# Binder design against a Tenacibaculum DUF4174 protein

The target was a DUF4174 domain-containing protein from an unclassified Tenacibaculum.

Target sequence: MKNTVLIILFLAGIHQMFSQELDLPEYEWKNRVVLIITNGNSSLRKQQLYELHSSLREFEERKLAFFEIQPQRYRRISLKLKTENQDNWIYSEQPYEKYKSKKSKFKVLLIGLDGGIKNKRTKKIFTQKELFSIIDGMPMRRRELKRNH

Starting minibinder: DEEEIIEIIKQIISRLLNELMRILKIMFKSGDVSPEAIDLLNKAIDYLVFFLKAVSKNLSEEDKEEIIEKFVVYVRILEYDLEDLEDEIKKKR

Folding the sequences together gives this model.
């Protein structure tokens, strides 16, 4: 009995560890996803974050979800300003190890509604206009625009 | 709509005050004030003073919304710079 209780508590602890992983399938057919993956790069990272916050309404209309991923932590970046502790870090190595670049300390991925990677950058950011142009060319975006009429 | 604008103004002020307090905490704990901490402190003070002056004017809702949109960006960028500074201090400890 005592060893069984310890085994159950150990397995529960393992389960909680896995629940902290970034699970992109949760966003499939709900959001397009942008992953900003950095390791110590401050210039490109800040430029990309600035671009996101400068066009909140347009990104929201296109159903974008933004995540910032670092070696030991990640977070979803809220598009609207909230009261205190707006974008809390979740401490996990899993998202960085899964999506990192072997050659670059900066990487941005654009993932479509179908969960497929549609575009990737390692040496420059996606500007607002580039993101709009890429997304507005997608078949699922055209379908959204027809439905909103 | 007026109540929504007031709420957002409160959020911007609250975030700037929190950033100021975080920067002051860093400066008091380190004992030696780094140029980076001084720069962030000056930016946070400038943003707060400028924002308070701007929203205290008798401006149209459109003008207030424009100011708010700009300061949402400023607040978020300053928070990222502050996070970087805090992280660098943790690495040295």

All structures and effects on binding were predicted by computation, not measured.

## Round 1: S14L

Ser14, in the binder's first helix, only grazed target Glu84. The S14L form was predicted to perform on a par with the reference (the best design so far, here the starting one) and was not kept. Leucine brushed target Thr83 instead, probably too lightly for its added bulk to matter.

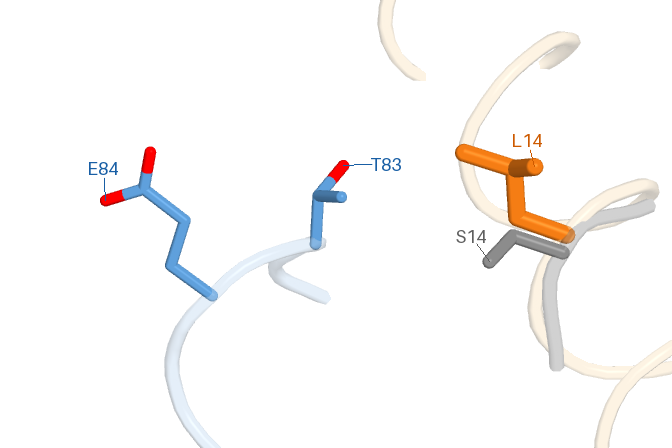
S14L near target Thr83 and Glu84, with the old side chain gray, the new one orange and target residues blue. Throughout, dashed lines are the polar contacts of just the one model drawn; only those that persist from model to model count as bonds in the text.

## Round 2: D81N

Asp81, in the binder's third helix, formed a salt bridge with target Lys46. Taken on its own, D81N appeared to disfavor predicted binding strongly and was dropped. The variant could not be placed on the target with confidence. Asparagine is close to aspartate in size but neutral, which suggested that the charge mattered.

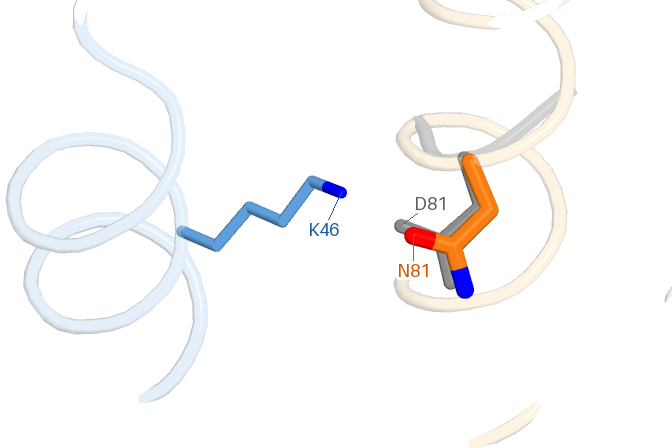
D81N overlaid on the reference pose, with target Lys46.

## Round 3: D87S

Further along that helix, binder Asp87 paired its charge with target Arg73. D87S appeared detrimental to modelled binding and was set aside. No reliable binding arrangement emerged, plausibly because the short, uncharged serine could not replace the salt bridge.

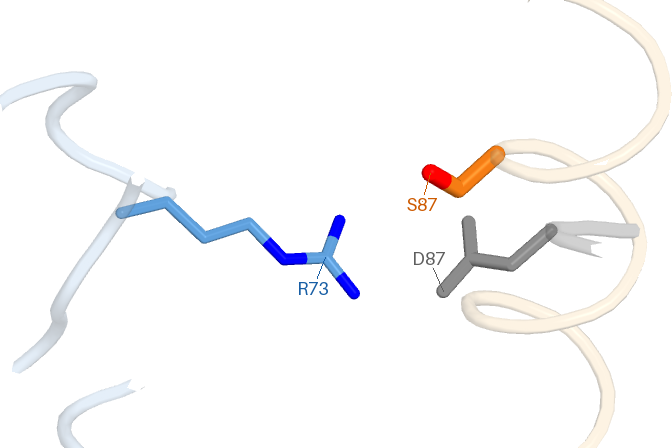
D87S with target Arg73.

## Round 4: E83R

Binder Glu83, also in the third helix, made a salt bridge with target Arg75. What E83R produced was much weaker predicted binding, so the reference stood. The variant's position on the target was uncertain. Reversing the charge probably turned attraction to Arg75 into repulsion.

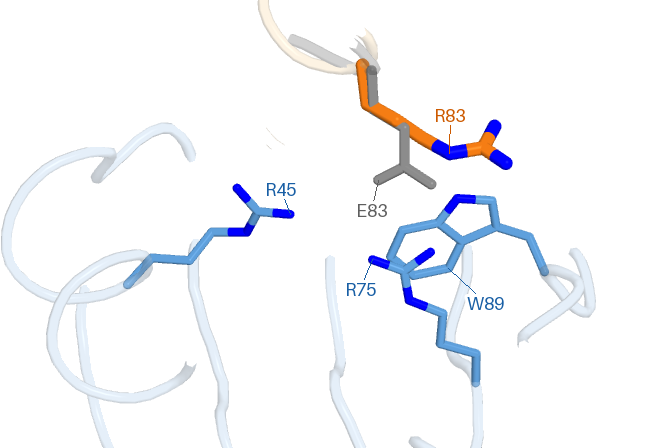
E83R superimposed on the reference pose, with target Arg45, Arg75 and Trp89.

## Round 5: I77L

Ile77, in the binder's third helix, packed against Tyr50 on a target helix. With I77L in place, computed binding was about the same as for the reference, and isoleucine was retained. Leucine also rested on Tyr50, apparently offering equivalent nonpolar surface despite its different branching.

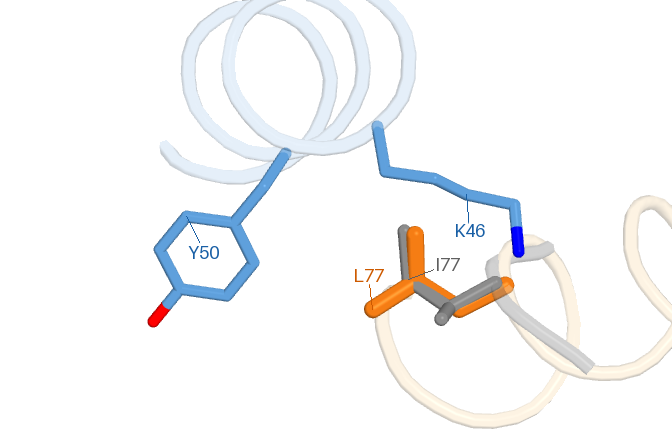
I77L with target Lys46 and Tyr50.

## Round 6: Q11L

Gln11, in the binder's first helix, lay against Lys82 in a target loop. The Q11L form was predicted to perform far better than the reference and took its place. Leucine packed against target Leu81, Lys82 and Thr83, while binder Arg76 gained contact with target Gln86. A nonpolar side chain probably suited the loop's leucine and the hydrocarbon portions of its neighbors better than an amide did.

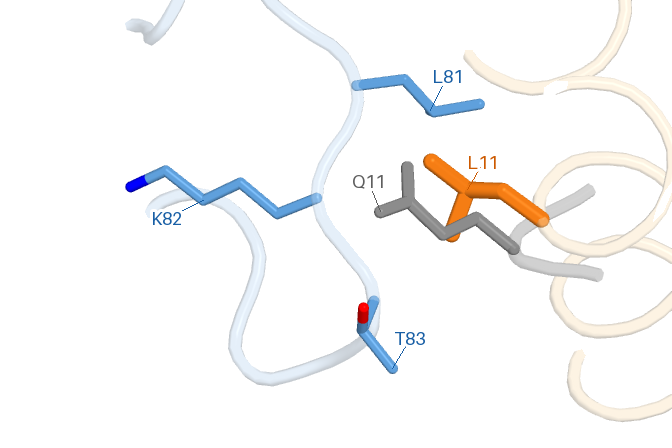
Q11L with target Leu81, Lys82 and Thr83.

## Round 7: R15L

A turn away, binder Arg15 packed on target Leu81 and hydrogen-bonded to Gln86 and the Lys82 backbone. R15L appeared strongly unfavorable to predicted binding and was discarded. Leucine still touched target Leu81, now joined by binder Ile12, but the hydrogen bonds vanished and binder Arg76 lost its packing on Gln86. Nonpolar contact apparently could not replace arginine's polar hold on the loop.

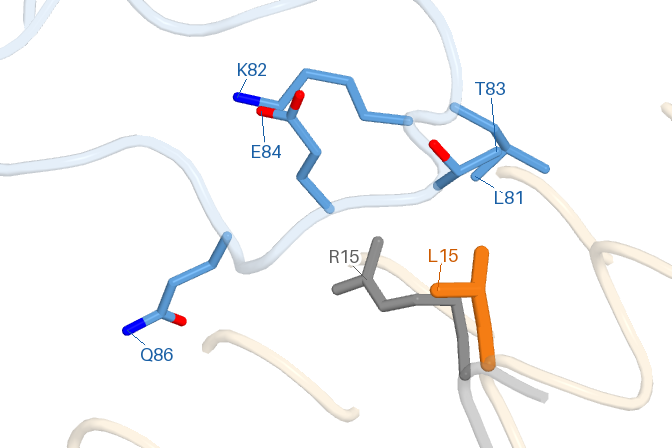
R15L with target Leu81, Lys82, Thr83, Glu84 and Gln86.

## Round 8: E83K

This change returned to binder Glu83, the partner of target Arg75. E83K appeared highly detrimental to computed binding and was not adopted. As with arginine, the model found no dependable placement, pointing to the shared positive charge as the likely cause.

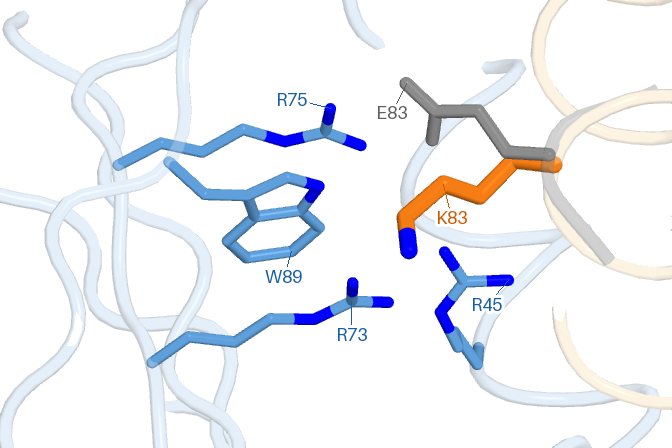
E83K overlaid on the reference pose, with target Arg45, Arg73, Arg75 and Trp89.

## Round 9: R76L

Arg76, in the binder's third helix, packed against target His53, Leu81 and Gln86, hydrogen-bonded to the Ser78 backbone and formed a salt bridge with the target's Asp87. R76L produced weaker predicted binding, and arginine stayed. Leucine preserved the packing but neither polar interaction, and binder Leu11 lost contact with target Lys82. Arginine's charged tip therefore seemed to add something that packing alone did not.

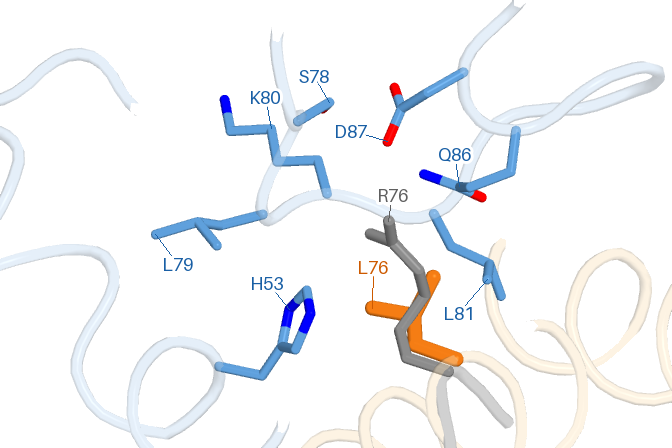
R76L with target His53, Ser78, Leu79, Lys80, Leu81, Gln86 and Asp87.

## Round 10: D81L

In the reference, binder Asp81 hydrogen-bonded to target Tyr50 as well as pairing with Lys46. With D81L in place, modelled binding was far weaker, and the change was dropped. The complex could not be predicted confidently. Neither a polar nor a nonpolar neutral residue had stood in for aspartate, consistent with a need for negative charge beside Lys46.

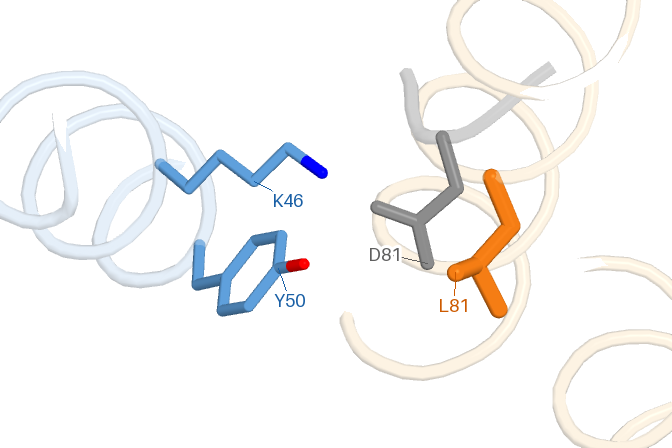
D81L laid over the reference pose, with target Lys46 and Tyr50.

## Round 11: V73S

Val73, in the binder's third helix, sat against target His53 and Ser54. The V73S form was predicted to perform far worse than the reference and was not kept. It settled into no trustworthy position on the target. Serine is smaller and polar, so it probably left this patch of the target helix poorly covered.

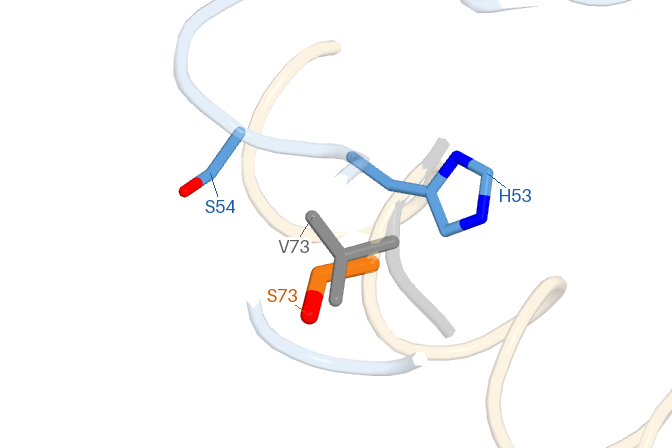
V73S superimposed on the reference pose, with target His53 and Ser54.

## Round 12: E83Q

Binder Glu83, salt-bridged to target Arg75, was replaced by its neutral counterpart. Taken on its own, E83Q appeared to disfavor predicted binding, and glutamate remained. Glutamine made a hydrogen bond to Arg75 in place of the salt bridge. The setback was milder than with arginine or lysine, suggesting an order of preference from negative through neutral to positive.

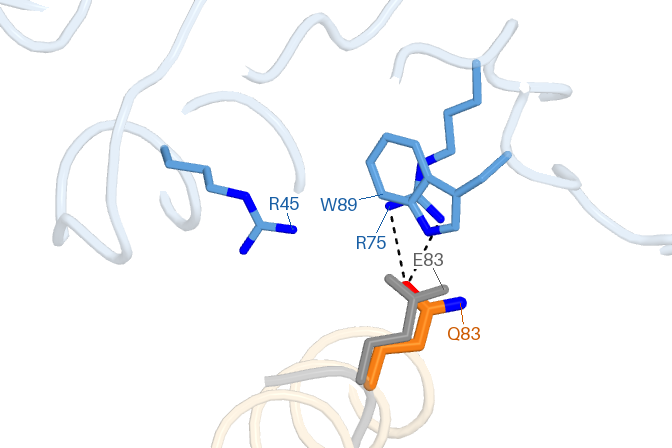
E83Q with target Arg45, Arg75 and Trp89.

## Round 13: Y80L

Tyr80, in the binder's third helix, packed against target Leu49, Tyr50 and His53 and hydrogen-bonded to His53. Y80L appeared inconsequential for computed binding and was not carried forward. Leucine touched the same residues without the hydrogen bond, and binder Val73 lost its packing on His53. Nonpolar coverage seemed to matter more here than the ring or its hydroxyl.

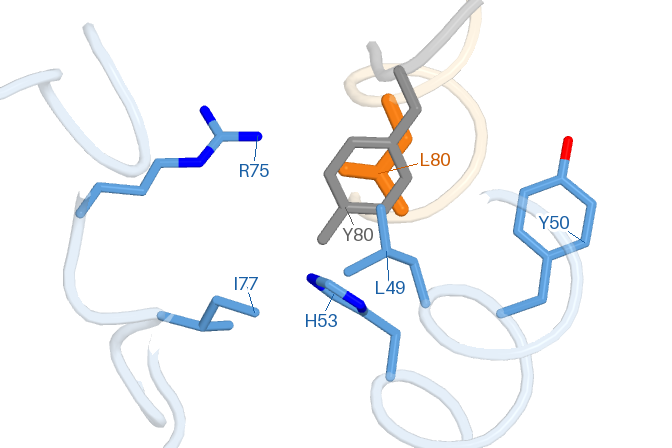
Y80L with target Leu49, Tyr50, His53, Arg75 and Ile77.

## Round 14: I77M

Binder Ile77 still rested against target Tyr50. What I77M produced was tighter predicted binding, and Q11L/I77M became the reference. Methionine kept Tyr50 and also reached target Lys46 and Leu49, while binder Glu83 gained packing and a hydrogen bond with target Trp89. Its longer, flexible chain probably covered surface that the branched isoleucine and leucine could not.

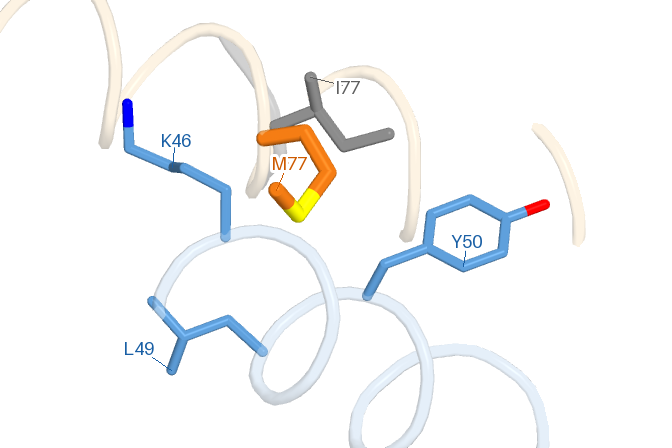
I77M with target Lys46, Leu49 and Tyr50.

## Round 15: I68V

Ile68, in the binder's third helix, had no persistent contact with the target. With I68V in place, predicted binding was about the same as for the reference, which was retained. Valine made no lasting contact either, so trimming a methyl group presumably went unnoticed at the interface.

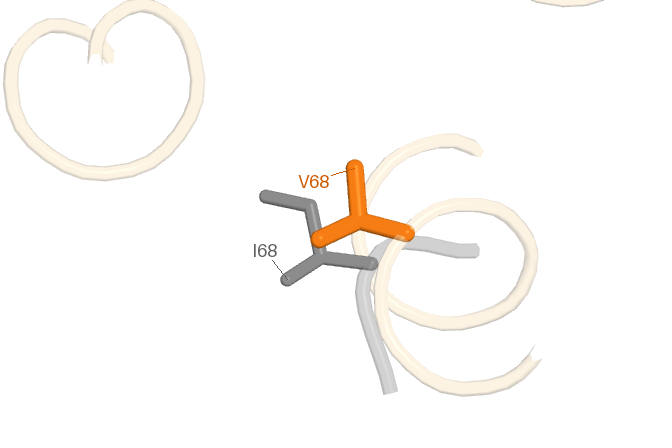
I68V, with no target residue close enough to be drawn.

## Round 16: D84E

Asp84, in the binder's third helix, formed salt bridges with target Arg45 and Lys46. The D84E form was predicted to perform far worse than the reference and was set aside. Its placement on the target was unreliable. Since the charge was unchanged, the extra methylene may have pushed the carboxylate out of register with its partners.

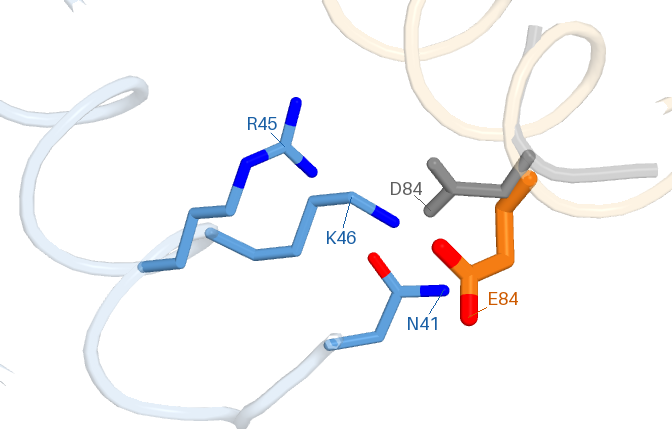
D84E overlaid on the reference pose, with target Asn41, Arg45 and Lys46.

## Round 17: E88K

Glu88, late in the binder's third helix, made no sustained contact with the target. Taken on its own, E88K appeared to disfavor modelled binding strongly and was dropped. Lysine made no sustained contact either. Elsewhere, binder Arg15 and Arg76 lost their contacts with target Gln86, while Arg15 gained packing on target Asn85 and binder Tyr80 on target Arg75. These shifts did not clearly explain so large a loss, though reversing a charge may have weakened longer-range attraction to the target's basic patch.

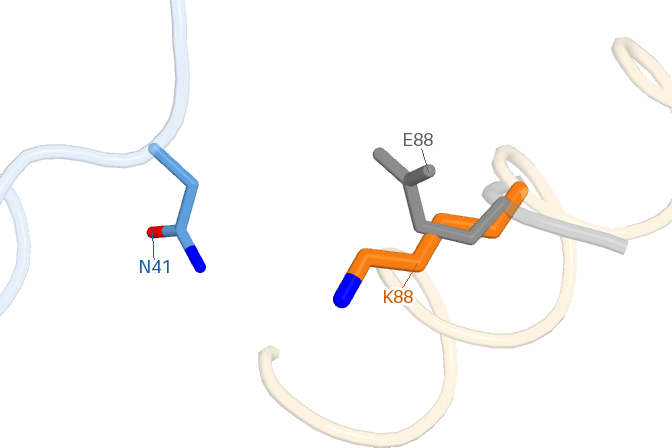
E88K with target Asn41.

## The best design and what the target wants

The best design overall was Q11L/I77M, with a confidently modelled interface and far better predicted binding than the starting design.

Final sequence: DEEEIIEIIKLIISRLLNELMRILKIMFKSGDVSPEAIDLLNKAIDYLVFFLKAVSKNLSEEDKEEIIEKFVVYVRMLEYDLEDLEDEIKKKR

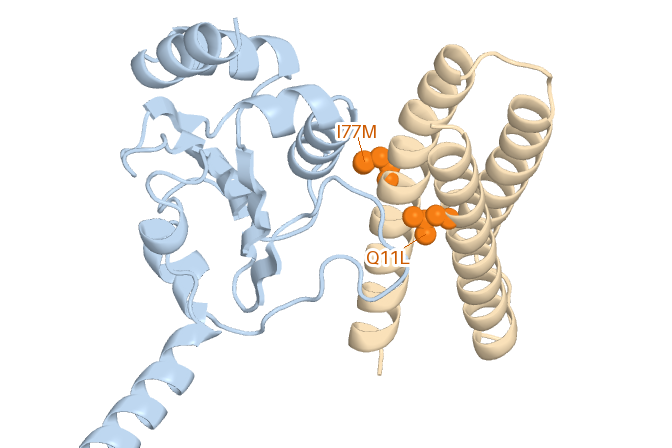
The whole final complex, with the target pale blue, the binder pale orange and the side chains that differ from the start as orange spheres.

The predictions favored an acidic stretch on the binder's third helix, with Asp81 facing target Lys46, Glu83 facing Arg75, Asp84 facing Arg45 and Lys46, and Asp87 facing Arg73. They also preferred glutamate to lysine at binder position 88, despite its lack of steady contact.

Against the target helix bearing Leu49, Tyr50 and His53, they favored nonpolar packing from binder Val73, a far-reaching methionine at 77, and tyrosine or leucine at 80. The target loop around Leu81 was best met by leucine at binder position 11, together with Arg15 and Arg76, which combined packing with polar bonds. The changes tried at binder positions 14 and 68 made little difference.

On these predictions, the changes to avoid were neutralizing or reversing the acidic stretch, lengthening Asp84, putting a small polar residue at 73, and trading either loop-binding arginine for leucine.